Point mutations in a minibinder designed against an AlpA family phage regulatory protein

The target was an AlpA family phage regulatory protein from Alphaproteobacteria.

Target sequence: MISEHVFNDGFVRLSSILGPDGPIPISRSSWWQGVRDGRFPAPLKIGPRTTVWRVSEVSALIDQLQDEIVPHNDQNSPPANSSELKEG

Starting binder sequence: MSEEERARKLLKELIRRAREKIGEEDPEAVEEFIKELKEAVKIYKNSPLAKEFEEILKIIQLFAFVLGEDEEELEELKEIFLSFLDEIEAKVNQ

Predicted starting complex, target first:
């Protein structure tokens, strides 16, 4: 049973991160600015024309961005839907 | 000429050449330029401007990743990386 172990950490292309179905739908300009600033993961090359990112690092970024989203823009505050992931 | 003045003069020249490499879109030329940038970073690691040398190297290394992915969006991405160099040049000129 090694299928889940094989995908313990994988690689994705930028289009999979930013594309229409991607988990972080921001502009390429915003992405590369974040990479330069150290806010987003650094790219890796697995071939001369193949640039990828580690799935684990993209997932960590998604978690960080989810923590920054505060659902307080509606009149019916959804405290029951709010996650109590952590206090910090 | 002081080491800082020498470093500043070289930084300005490296920024000019970095813009040239971004415009040329030649992966082999970019890799050769990266080797030169690594040498400059090593030579000036104790300079007050060491961070600026490291930033140019980082920008060009990241640009090399953009060349590997490119489609119609390369022109927009070139403008992004050119703007990064503009920021460094502003620091060098102040």
């Amino acid at each position: 049973m090694i299928s889940e172990h094989v995908f313990n950490d994988g690689f994705v292309r930028l289009s999979s991160i930013l594309g229409p179905d991607g988990p972080i739908p921001i502009s390429r300009s915003s992405w590369w600015q974040g990479v330069r600033d150290g806010r987003f993961p650094a790219p890796l090359k697995i071939g001369p024309r193949t640039t990828v990112w580690r799935v684990s690092e993209v997932s960590a970024l998604i978690d960080q961005l989810q923590d920054e989203i505060v659902p307080h823009n509606d009149q019916n505050s959804p405290p029951a839907n709010s996650s109590e992931l952590k206090e910090g | 000429m002081s080491e800082e003045e020498r470093a500043r003069k070289l930084l300005k020249e490296l920024i000019r050449r970095a813009r040239e490499k971004i415009g040329e879109e030649d992966p082999e030329a970019v890799e050769e330029f990266i080797k030169e940038l690594k040498e400059a970073v090593k030579i000036y690691k104790n300079s007050p401007l060491a961070k600026e040398f490291e930033e140019i190297l980082k920008i060009i290394q990241l640009f090399a990743f953009v060349l590997g992915e490119d489609e119609e969006e390369l022109e927009e991405l070139k403008e992004i990386f050119l703007s990064f160099l503009d920021e460094i040049e502003a620091k060098v000129n102040q």

All structures, and all gains, losses and neutral effects described here, were computed rather than measured.

1. I59W was predicted to be strongly deleterious relative to the starting sequence, the initial working design. Ile59, in binder helix 3, had only grazed target Arg36. The mutant could not be placed on the target with confidence, so its contacts offered no explanation, although the bulky indole may have been hard to accommodate.

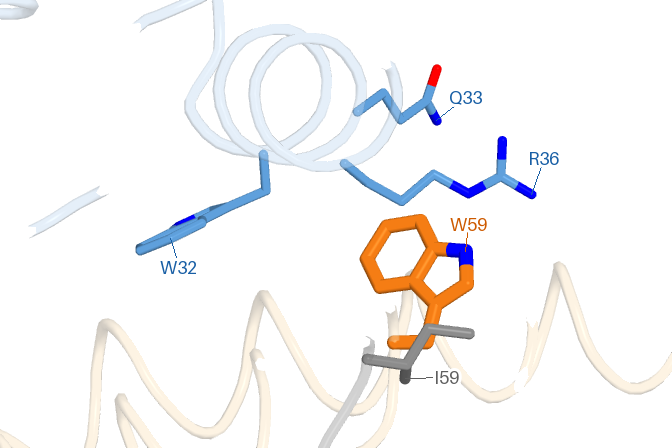
The I59W site near target Trp32, Gln33 and Arg36, with the old side chain in gray, the new one in orange and target residues in blue. The close-ups each come from a single predicted structure, whose polar contacts are dashed; some don't hold up in repeat predictions, and the text doesn't count them.

2. V66P was predicted to be deleterious. Val66, in binder helix 3, had rested against target Trp32, whereas proline only brushed target Thr51. Neighboring binder Phe65 lost its packing with target Pro43 and Leu44 and its backbone hydrogen bond to target Thr51. Proline, which lacks an amide hydrogen, probably distorted this part of the helix.

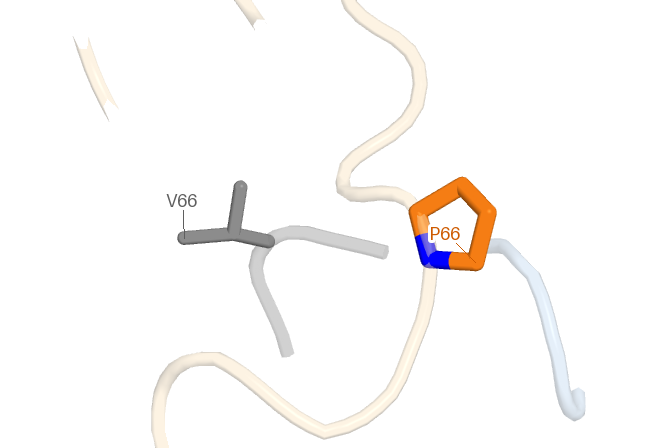
The V66P site, with the old binder overlaid on the new pose and no target residue near enough to draw.

3. The prediction for F84S, in binder helix 4, was deleterious. Phe84 had lain across target Trp32, Gln33 and Arg36, but serine scarcely reached Arg36. The binder moved, its Phe81 left target Trp32, and its Glu87 lost a salt bridge to target Arg36. The broad ring appeared to hold this helix in position.

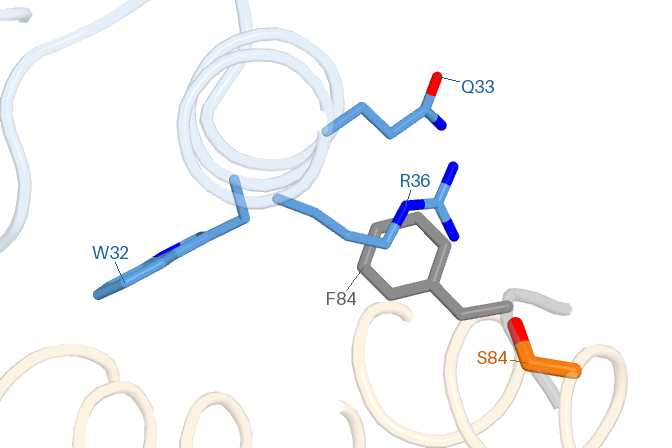
F84S beside target Trp32, Gln33 and Arg36.

4. R16K was predicted to be beneficial, and this mutant became the working design. Neither arginine nor lysine at this position in binder helix 1 made lasting contact with the target. The exchange preserved the positive charge, and the contacts did not explain the gain.

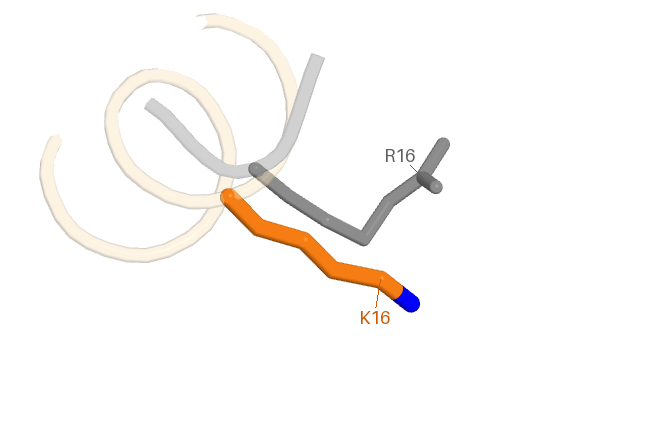
The R16K site, with no target residue within drawing range.

5. A strongly deleterious effect was predicted for F84I. Isoleucine retained the packing with target Arg36 but not with Trp32 or Gln33. The binder settled differently, with its Phe65 meeting target Trp32 and its Lys58 and Ile59 withdrawing from target Arg36. A branched hydrophobic side chain seemed unable to replace the flat ring.

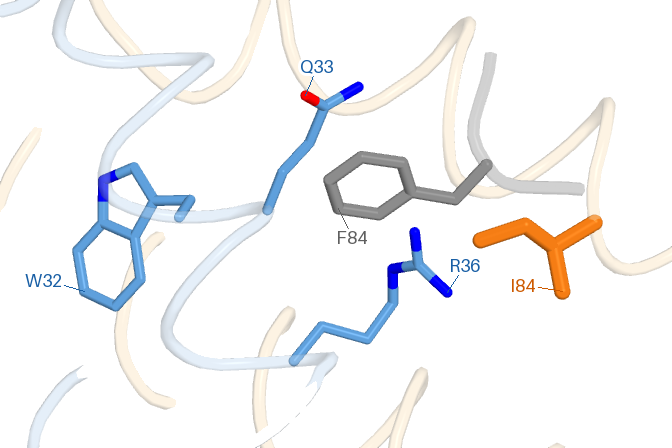
F84I shown with target Trp32, Gln33 and Arg36.

6. F84Q was predicted to be strongly deleterious. Glutamine traded the ring's packing for a hydrogen bond to target Arg36. In the altered pose, binder Glu25 and Pro27 reached target Arg49, but binder Glu55 and Lys58 lost polar bonds to target Arg36, and binder Leu62 left target Pro43. The new contacts apparently could not make up for the missing aromatic surface.

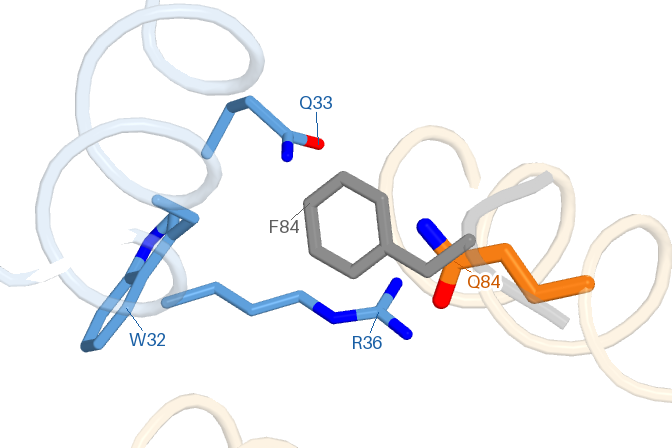
F84Q and nearby target Trp32, Gln33 and Arg36.

7. For F81E, in binder helix 4, the predicted effect was strongly deleterious. Phe81 had leaned against target Trp32, while glutamate found no stable partner. Binder Phe84 also lost Trp32, and binder Ile59 and Leu62 lost target Arg36 and Pro43, respectively. A charge in this hydrophobic cluster probably loosened the packing of both helices.

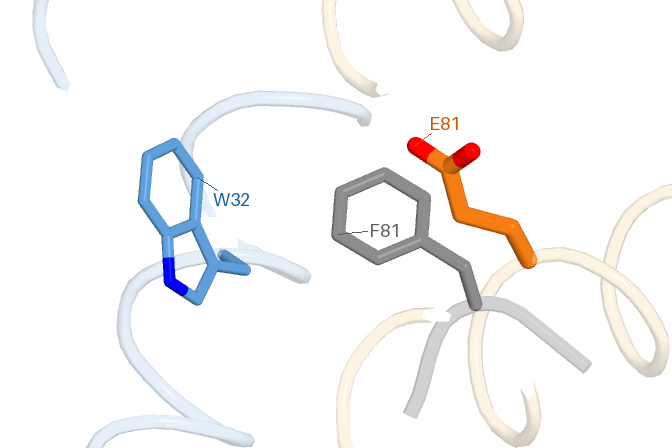
F81E next to target Trp32.

8. L62F was predicted to be strongly deleterious. Leu62, in binder helix 3, had nestled among target Trp32, Val35, Arg36 and Pro43, and phenylalanine kept all but Pro43. That limited change did not fully explain the penalty, but the site may have suited leucine's shape better than a larger, rigid ring.

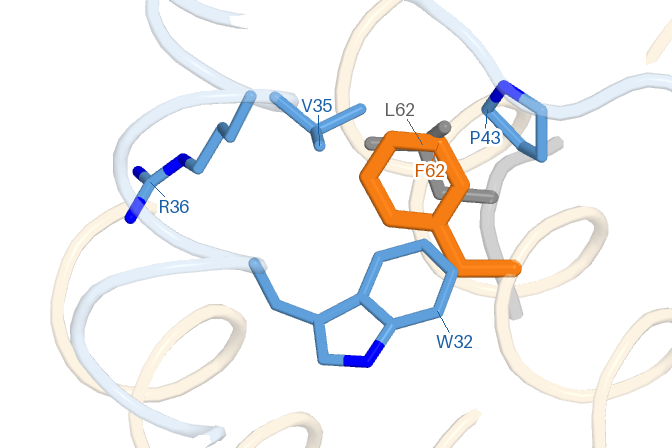
L62F among target Trp32, Val35, Arg36 and Pro43.

9. The E87Y mutation, in binder helix 4, was predicted to be strongly deleterious. Glu87 had formed a salt bridge with target Arg36, which tyrosine merely skimmed, and binder Ile59 lost the same arginine. The carboxylate may have helped hold Arg36 where other binder residues could pack against it.

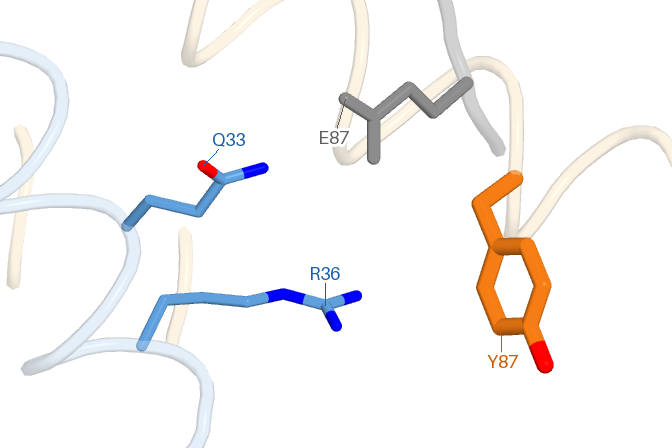
E87Y with target Gln33 and Arg36.

10. F65L gave a deleterious prediction. Phe65, in binder helix 3, had covered target Pro43, Leu44, Lys45 and Thr51, whereas leucine packed against Pro43 alone. The backbone hydrogen bond to target Thr51 survived and another formed to Lys45, but binder Leu62 lost target Arg36. The ring's coverage of the target strands seemed to matter more than the added bond.

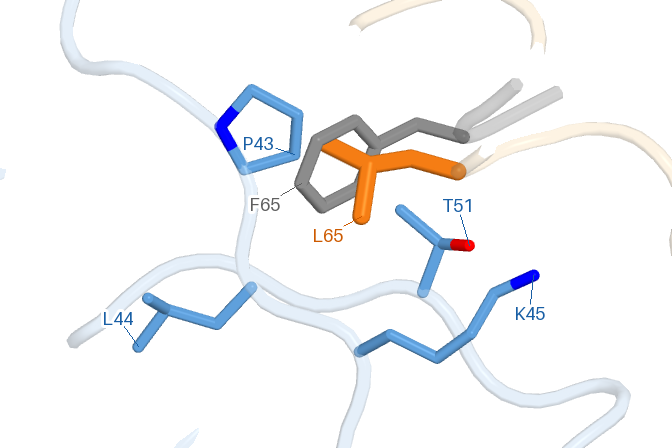
F65L facing target Pro43, Leu44, Lys45 and Thr51.

11. I88T was predicted to be neutral and was not carried forward. Ile88, in binder helix 4, had made marginal contact with target Arg36, and threonine made none that persisted. Binder Glu55 and Ile59 also lost their contacts with Arg36, suggesting that these were dispensable here.

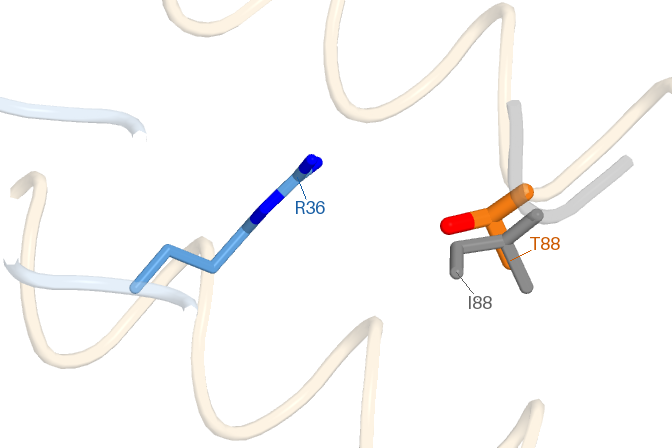
I88T near target Arg36.

12. The charge reversal E87K was predicted to be strongly deleterious. Lysine abolished the salt bridge to target Arg36 and engaged nothing in its place. Binder Ile59 left target Arg36 and binder Phe84 left target Trp32, although binder Glu69 gained a salt bridge to target Arg13. As with tyrosine, loss of the acid was the likely cause, perhaps compounded by repulsion.

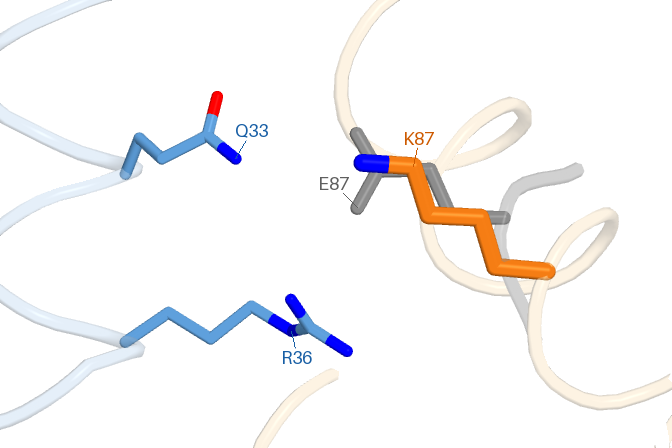
E87K alongside target Gln33 and Arg36.

13. A beneficial effect was predicted for L77Q, and the R16K/L77Q mutant became the working design. Leu77, in binder helix 4, had packed against target Trp32. Glutamine instead hydrogen-bonded to Trp32 and lay against target Arg28. Binder Ile80 gained packing with target Trp32, and binder Glu69 a hydrogen bond to target Thr51. An amide plausibly suited this boundary between aromatic and charged surfaces.

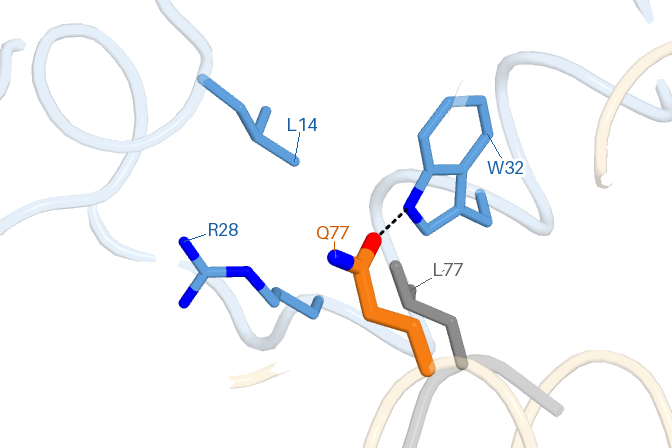
L77Q with target Leu14, Arg28 and Trp32.

14. E69D, in the binder loop between helices 3 and 4, was predicted to be beneficial and was added to the working design. Glu69 had hydrogen-bonded to target Thr51. Aspartate bonded to the Thr51 backbone and formed a salt bridge with target Arg13. Binder Asp70 gained a backbone hydrogen bond with target Arg49, binder Glu71 packed against target Arg13, and binder Glu72 paired with target Arg28, while binder Glu73 left Arg28. The shorter side chain apparently drew the acidic loop into better register with these arginines.

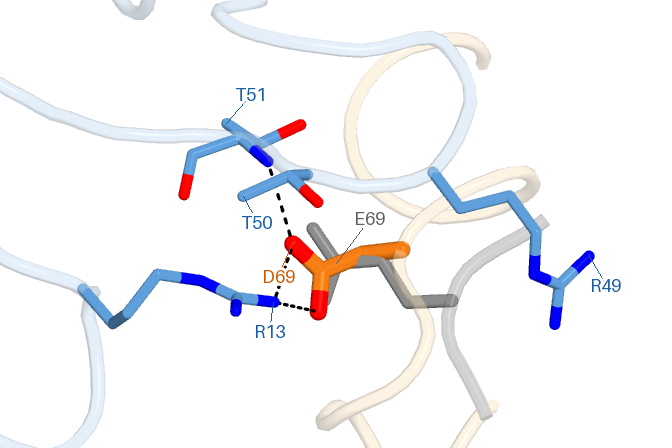
E69D amid target Arg13, Arg49, Thr50 and Thr51.

15. F84K was predicted to be strongly deleterious. Lysine retained none of the ring's contacts with target Trp32, Gln33 and Arg36. The binder was displaced, bringing its Pro27 and Glu31 against target Pro48, while its Glu55 and Ile59 lost target Arg36 and its Leu62 lost target Val35. Removal of the ring was again the probable cause.

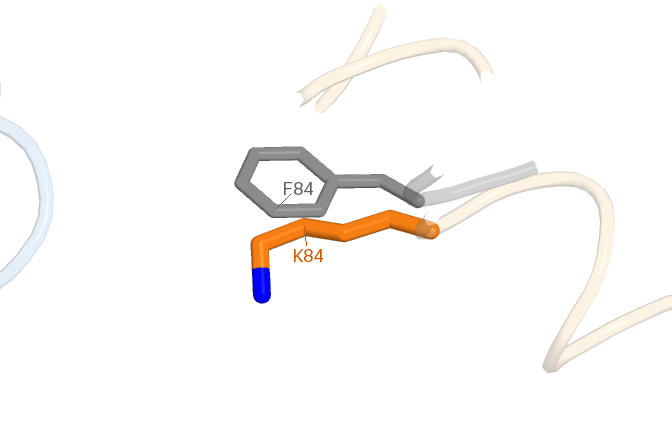
The F84K site, with the old binder superimposed on the new pose and no target residue close enough to show.

16. For E76I, in binder helix 4, the prediction was deleterious. Glu76 had no lasting target contact, isoleucine only glanced off target Arg28, and binder Lys58 gained packing with target Arg36. These changes did not account for the result, although losing a negative charge near the target's arginines may have contributed.

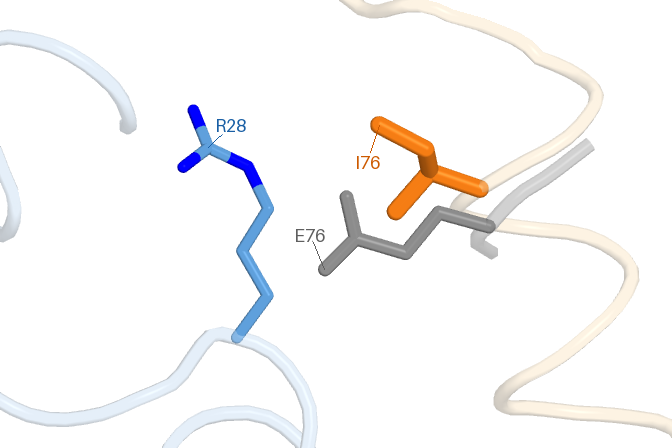
E76I near target Arg28.

17. D69Y was predicted to be strongly deleterious. Tyrosine gave up the salt bridge to target Arg13 and the hydrogen bond to the Thr51 backbone for slight contact with target Leu14, Arg49, Thr51 and Trp53. Binder Asp70 lost its backbone bond to target Arg49, and binder Glu71 left target Arg13. The ring probably unseated the loop, despite a new salt bridge from binder Glu73 to target Arg28.

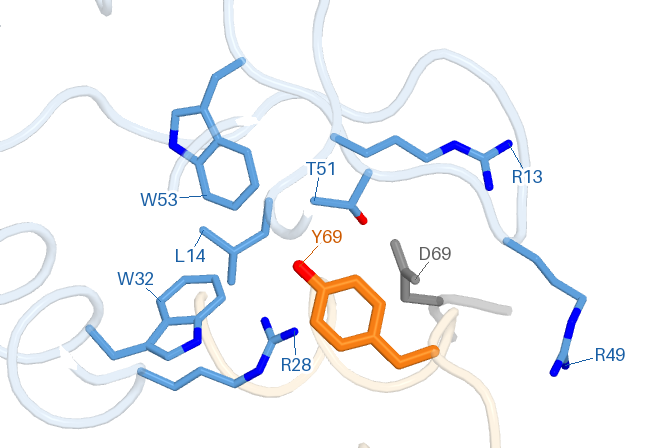
D69Y with target residues including Arg13, Leu14, Arg49, Thr51 and Trp53.

18. The predicted effect of D69W was deleterious. Tryptophan lost aspartate's polar bonds but packed against target Leu14 and Thr51, and binder Ala64 gained a backbone hydrogen bond to target Lys45. These gains may have made the penalty milder than for tyrosine. However, binder Asp70 lost its bonds to target Arg13 and Arg49, and binder Glu71 its packing against Arg13.

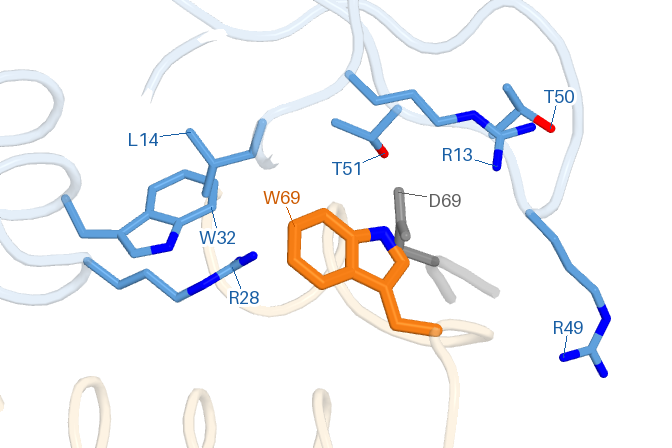
D69W with target residues including Arg13, Leu14, Arg49 and Thr51.

19. F84L was predicted to be strongly deleterious. Leucine lost target Trp32 and Gln33 and hardly reached Arg36. As the binder repositioned, its Pro27 met target Arg49, its Glu55 and Ile59 left target Arg36, and its Leu62 left target Pro43. Every replacement of Phe84 had thus moved the binder, suggesting that the ring fixed its orientation. The contacts did not show why serine cost least.

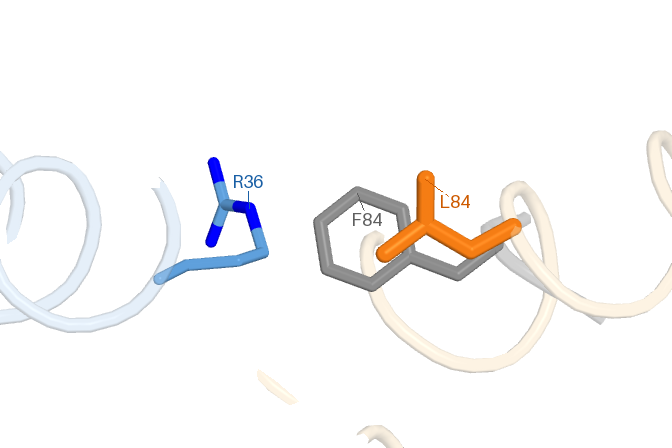
F84L near target Arg36, with the old binder overlaid on the new pose.

The best design overall was R16K/E69D/L77Q, which was predicted to be far better than the starting design and had a confidently modelled interface.

Final binder sequence: MSEEERARKLLKELIKRAREKIGEEDPEAVEEFIKELKEAVKIYKNSPLAKEFEEILKIIQLFAFVLGDDEEELEEQKEIFLSFLDEIEAKVNQ

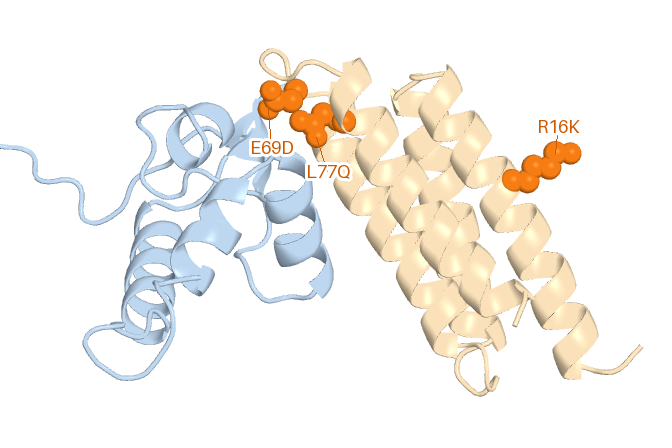
The final complex, with the target in pale blue, the binder in pale orange and the mutated side chains as orange spheres.

The predictions favored a hydrophobic center around target Trp32 and Arg36, built from binder Leu62, Val66, Ile80, Phe81 and Phe84, with binder Phe65 covering target Pro43, Leu44, Lys45 and Thr51. Shape appeared to matter as well as hydrophobicity, since phenylalanine was preferred at binder positions 65 and 84 but leucine at 62.

Around this center, the predictions favored acidic partners for the target's arginines. Binder Glu87 paired with target Arg36, while the loop from binder Asp69 to Glu72 engaged target Arg13, Arg28 and Arg49. Short aspartate was preferred at binder position 69, and glutamine, able to hydrogen-bond to target Trp32, at 77. Lysine at binder position 16 was favored for unclear reasons, and 88 tolerated threonine.

The changes predicted to be worth avoiding in the binder were aromatic bulk at 59, 62 or 69, proline at 66, isoleucine at 76, removal of the acid at 87, and loss of the rings at 65, 81 or 84.